The surface covered by this nanobody was a mostly helical patch on a potato inhibitor I-type serine protease inhibitor from Salvia divinorum. Glutamates lay among small nonpolar side chains there, with a strand and a loop at the edges.

Target sequence: MQSSVDQLICRGKTSWPELLMKNGEEAAVVIESENPFVRAMVIKEGTPVSYIFSCNRVLVVVNECGNVISIPVVG

Starting nanobody: QVQLVESGGGLVQAGGSLTLSCVASGRTSSIRAMGWFRQAPGKEREFVAAITWSFGTTNYADSVKGRFTISRDDAKNTVYLQMNSLKPEETAVYYCAAYERGSGGGFYEGFKYWGQGTQVTVSS

Co-folded model of the target and the binder:
Amino acid sequence: MQSSVDQLICRGKTSWPELLMKNGEEAAVVIESENPFVRAMVIKEGTPVSYIFSCNRVLVVVNECGNVISIPVVG
Amino acid sequence: QVQLVESGGGLVQAGGSLTLSCVASGRTSSIRAMGWFRQAPGKEREFVAAITWSFGTTNYADSVKGRFTISRDDAKNTVYLQMNSLKPEETAVYYCAAYERGSGGGFYEGFKYWGQGTQVTVSS
């Protein structure tokens, strides 16, 4: 039931480990297609980020080549 | 600037199968996904299936999972919807739609281009 608490707060899929090292802009399309309740935002490594949790946001962090360098998750 | 043309609709008996096709033409380089929506008489248009262009990721409405399959042919800019085990309640106009990533709304709001629709009628 531990993951059920997270599902009750945020709707749909919440993590995309399969997108690591994929193109970030294309990963953002996949994320939004798989969870229509979120917006995927591509940002560069080192960009200051809010610590405020959001069920409607997925940050897609990319390196200088535009490839995903951390697992995209809702928050 | 993108035109979508559906084909393959028609009359089919319950339990039967039908394949819909949608050809995209025009300035298609900005398209990142294509999909199908349907609208039954007196009901709101609803999502059926989508496929992303780069990775081929597929998504389906729960009501059609396991029975419908979306696929594509990159060389022809064509998307197919294979519909198996059709039920009478799936009678609807089926619309092809093409997605561009935008600055507003969620995934469904990104479907900017729409075909004229093709009628699918499932008789009992």

Residues are numbered sequentially along each chain, not by an antibody scheme. All structures and effects on binding were computed, and however reasonable they seem, none was measured.

At the start, the binder's CDR2 loop lay across target K22, E26, V30, S33 and E34. R32 in CDR1 paired with target E26, while CDR3 reached target V29, E32 and their neighbours.

## Step 1: R32D and T57I

Together, R32D and T57I were predicted to be severely damaging. Binder R32 had formed a salt bridge with target E26, and T57 had rested against target V30 and E34. The variant could not be placed reliably. Aspartate might repel E26, but the two replacements could not be judged separately.

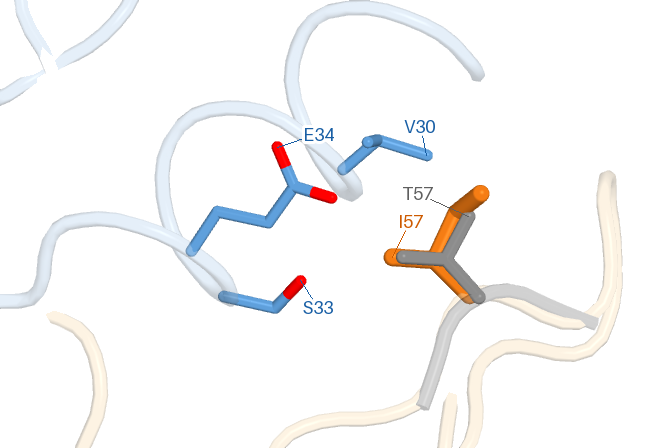
T57I overlaid on the earlier pose near target V30, S33 and E34, with the old side chain gray, the new one orange and target residues blue. Only one of the repeated predictions is pictured each time, with dashes for its possible hydrogen bonds; only those that persist from model to model count as bonds in the text.

## Step 2: G104V and F107Y

The CDR3 pair G104V and F107Y underperformed in silico. Binder G104 had only grazed target R39, whereas F107 had leaned on target E32 and S33. No dependable binding geometry emerged, so either lost backbone freedom or the added hydroxyl could have been responsible.

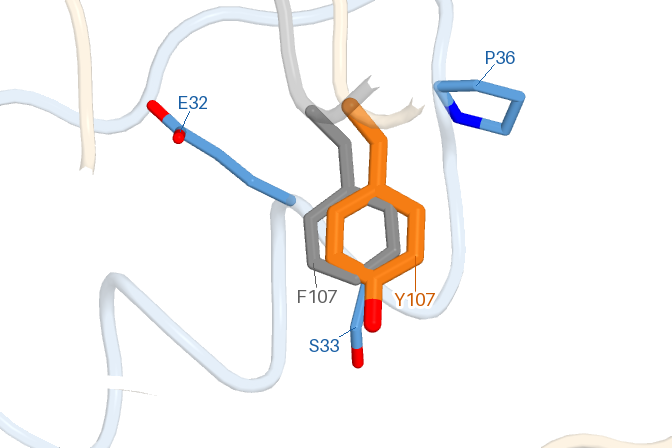
F107Y beside target E32, S33 and P36.

## Step 3: W53S

With W53S, the modelled interface deteriorated. Binder W53 had made no consistent contact with the target, and the variant's position was uncertain. The contacts offered no explanation, although the large ring may have supported the shape of CDR2.

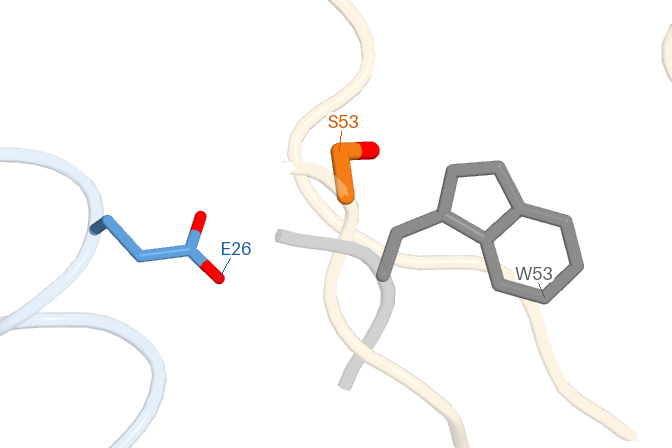
W53S near target E26.

## Step 4: S54K and F55I

Combining S54K with F55I was predicted to be advantageous. Binder S54 had simply touched target E26, but K54 and I55 both formed backbone hydrogen bonds to it, and binder T52 also gained a hydrogen bond there. I55 kept the phenylalanine's contacts with target K22, E26 and V30 and added L19, while binder R32 lost its salt bridge to E26.

The loop seemed to settle more closely around the glutamate, although the new lysine formed no salt bridge. Neither replacement could be credited alone, and both were carried forward in the best design so far.

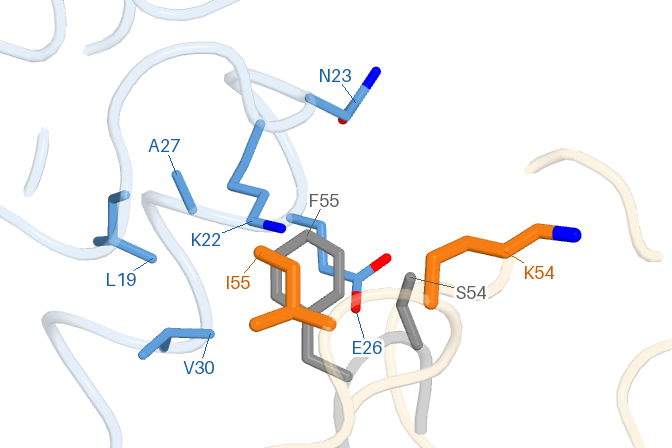
S54K and F55I among target L19, K22, E26 and V30.

## Step 5: T52S

T52S underperformed the best design so far by a wide margin in silico. Serine preserved the hydrogen bond to target E26 but lost threonine's contact with target V30. The missing methyl group had probably filled space against that valine, which a hydroxyl alone could not do.

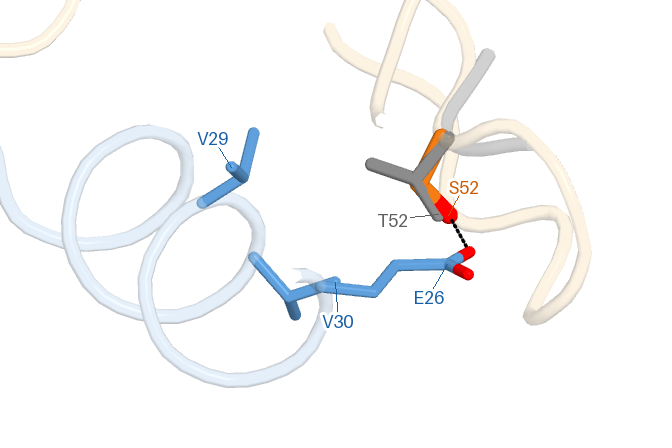
T52S beside target E26, V29 and V30.

## Step 6: N59D

The modelled interface deteriorated sharply with N59D. Binder N59 had hydrogen-bonded to target S33, and the variant had no trustworthy placement. Aspartate lacks the amide's hydrogen bond donor and would bring negative charge to an acidic surface, either of which could explain the result.

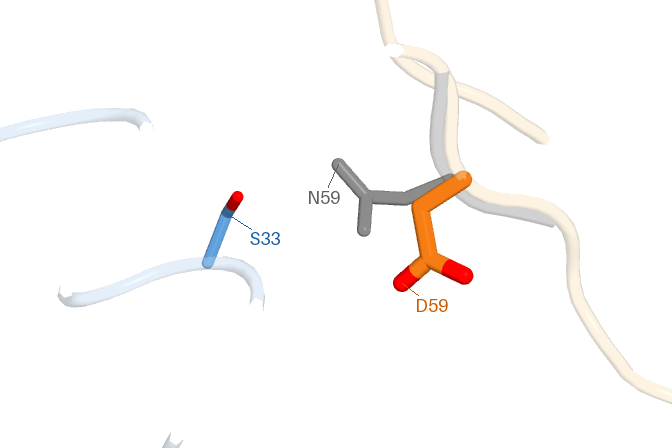
N59D overlaid on the earlier pose near target S33.

## Step 7: T52S and W53S

Making T52S and W53S together was predicted to be highly damaging. Binder T52 had engaged target E26 and V30, and the backbone of W53 now bonded to E26. The double variant could not be positioned with confidence, consistent with the earlier results for each serine alone.

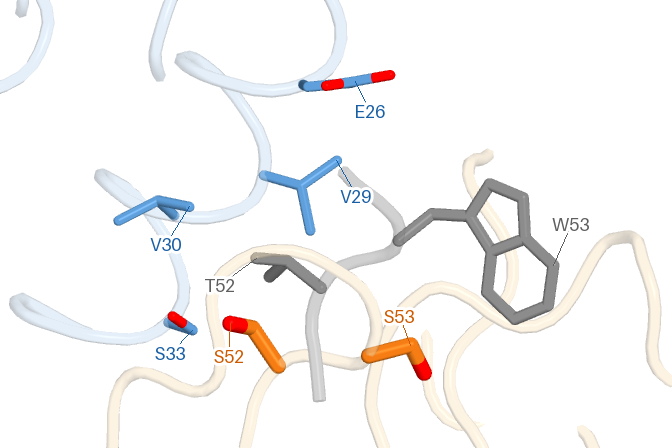
T52S and W53S near target E26, V29, V30 and S33.

## Step 8: I55F and T57R

The variant carrying I55F and T57R underperformed in silico. Restoring phenylalanine removed the contact with target L19 and the backbone bond to E26, and binder T52 lost its bond to E26 too. R57 made salt bridges with target E18 and E34 but approached the like-charged target K13. The new ion pairs apparently did not offset that repulsion, the altered grip on E26, or both.

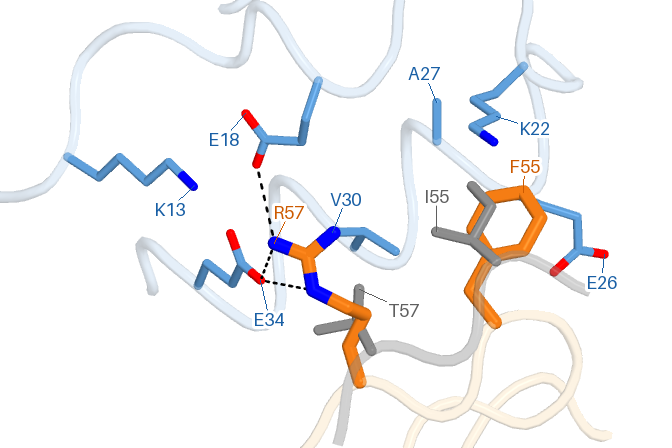
I55F and T57R among target K13, E18, E26, V30 and E34.

## Step 9: T52K and F107N

T52K with F107N caused a large deterioration of the modelled interface. Binder T52 had fitted against target E26 and V30, and F107 against target V29 and S33. No reliable complex was obtained. A long lysine might have crowded the first site, and asparagine might have left the second poorly covered.

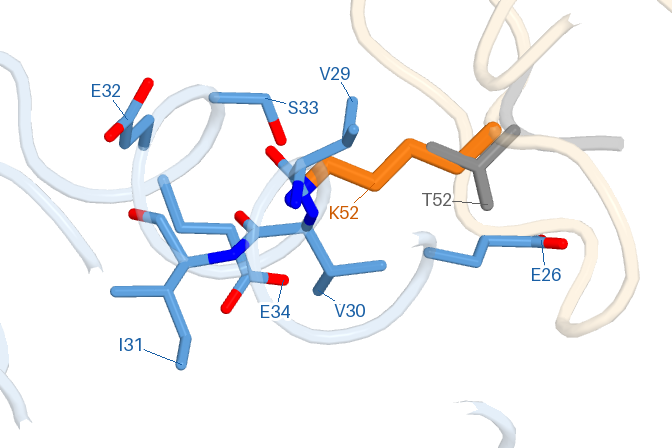
T52K overlaid on the earlier pose near target E26, V29, V30 and S33.

## Step 10: G56W

G56W was predicted to be tolerated, leaving the design about level. Binder G56 had merely brushed target E26, and tryptophan found no lasting partner, suggesting that it lay clear of the interface. Elsewhere, binder R32 regained its salt bridge to E26 while T52 lost its hydrogen bond. The replacement was not kept.

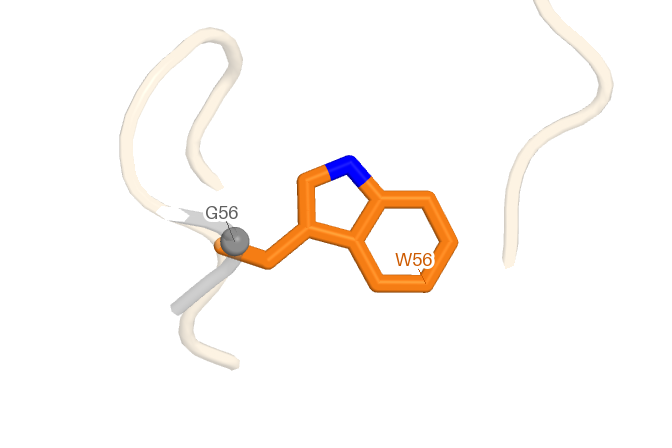
G56W, with no target residue close enough to be drawn.

## Step 11: T57G

In silico, T57G underperformed badly. Binder T57 had lain against target V30 and E34, and the glycine variant's placement was unresolved. Removing the side chain probably sacrificed that packing and may also have loosened CDR2.

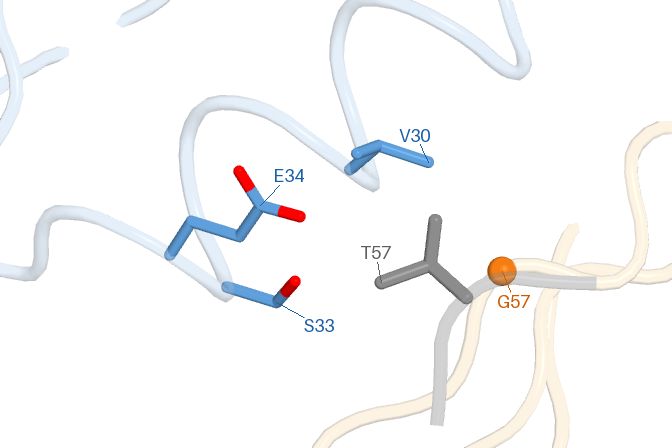
T57G near target V30, S33 and E34.

## Step 12: G106P

The prediction for G106P was that it would be damaging. Binder G106 had made only a glancing contact with target R39, and proline made no persistent one. So small a contact change explained little, but proline may have restricted a bend that CDR3 needed.

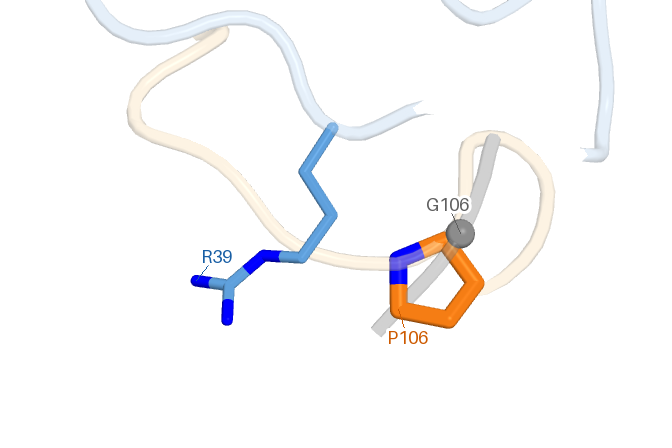
G106P near target R39.

## Step 13: R101W

With R101W, the modelled interface improved. Binder R101 had formed a salt bridge with target E25, touched A28 and V29, and hydrogen-bonded to the backbone of A40. Tryptophan gave up those polar bonds but spread across target E25, A28, V29, E32, A40 and V42.

Covering the alanines and valines between helix and strand was probably worth more than an exposed ion pair. W101 joined K54 and I55 in the best design so far.

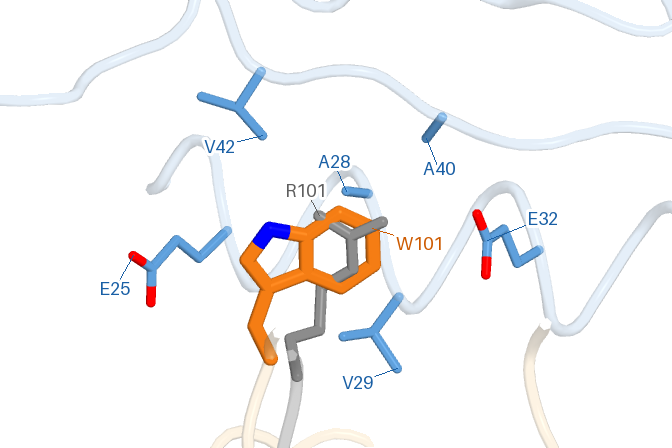
R101W against target E25, A28, V29, E32, A40 and V42.

## Step 14: F107L

F107L was predicted to be strongly damaging. Binder F107 had covered target V29, E32 and S33, whereas the leucine variant had no credible placement. Since leucine is also hydrophobic, the size or flat shape of the ring seemed to matter.

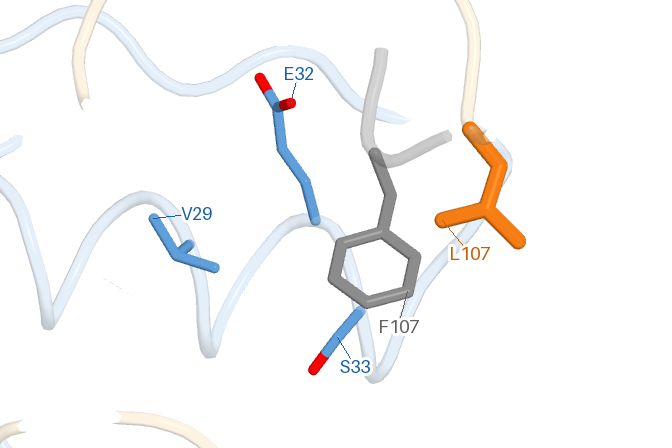
F107L overlaid on the earlier pose near target V29, E32 and S33.

## Step 15: R32L and W53S

Paired, R32L and W53S underperformed in silico. Leucine kept arginine's contacts with target E25, E26 and V29 but lost its salt bridge, by then made with E25. S53 retained the backbone bond to E26, yet binder W101 lost touch with target E32, A40 and V42. Because W53S had also fared poorly alone, the lost charge could not be singled out.

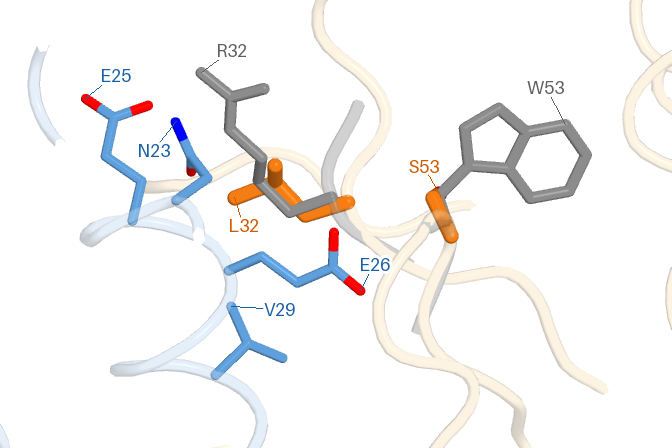
R32L and W53S near target E25, E26 and V29.

## Step 16: W53R and W101F

The modelled interface deteriorated when W53R was combined with W101F. Binder R53 kept the backbone bond to target E26. F101 still touched target E25, A28 and V42 but no longer reached V29, E32 or A40. The smaller ring plausibly covered too little, although W53R may have contributed.

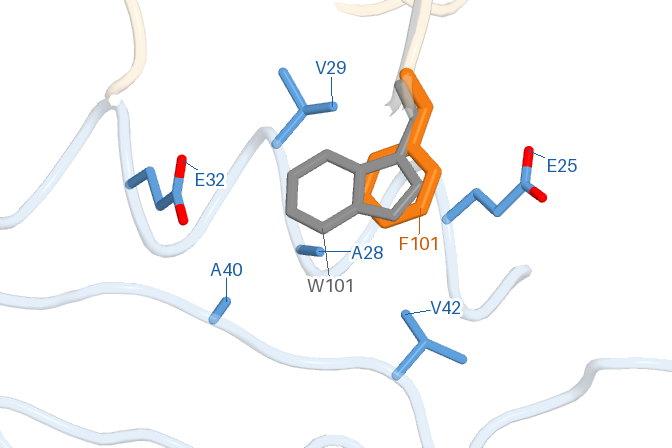
W101F beside target E25, A28, V29, E32, A40 and V42.

## What the predictions favored

The best design overall carried S54K, F55I and R101W. It greatly outperformed the starting nanobody in silico, although its predicted interface was only moderately certain.

Final nanobody: QVQLVESGGGLVQAGGSLTLSCVASGRTSSIRAMGWFRQAPGKEREFVAAITWKIGTTNYADSVKGRFTISRDDAKNTVYLQMNSLKPEETAVYYCAAYEWGSGGGFYEGFKYWGQGTQVTVSS

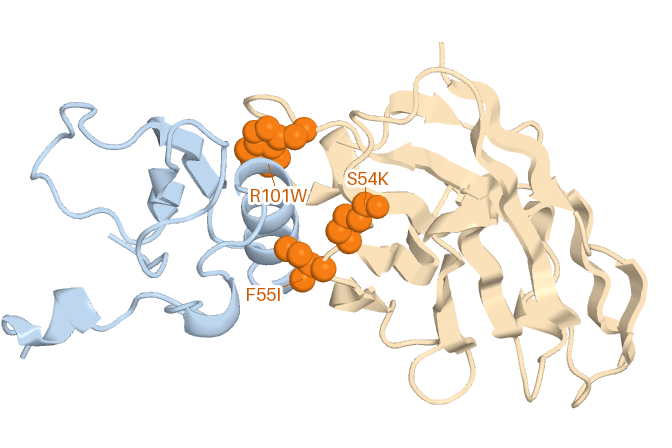
The final complex, with the target pale blue, the binder pale orange and the side chains changed from the start as orange spheres.

The predictions favored a CDR2 that held target E26 through the T52 side chain and the backbone of binder residues 53 to 55, with K54 and I55 supported as a pair. Binder T52, I55 and T57 supplied compact, branched side chains around target V30, and N59 offered a neutral amide to target S33. In CDR3, the models favored broad aromatic surfaces: W101 over target A28, V29, A40 and V42, and F107 over V29, E32 and S33. Binder R32 complemented target E25, though its value was never isolated.

The changes to avoid, on these predictions, were trimming binder T52, W53, T57 or F107, introducing an acid at 59, and placing proline at 106. Bulk at 56 brought no gain. Despite the target's acidity, close coverage of its nonpolar patches and hydrogen bonds to E26 appeared more useful than additional salt bridges.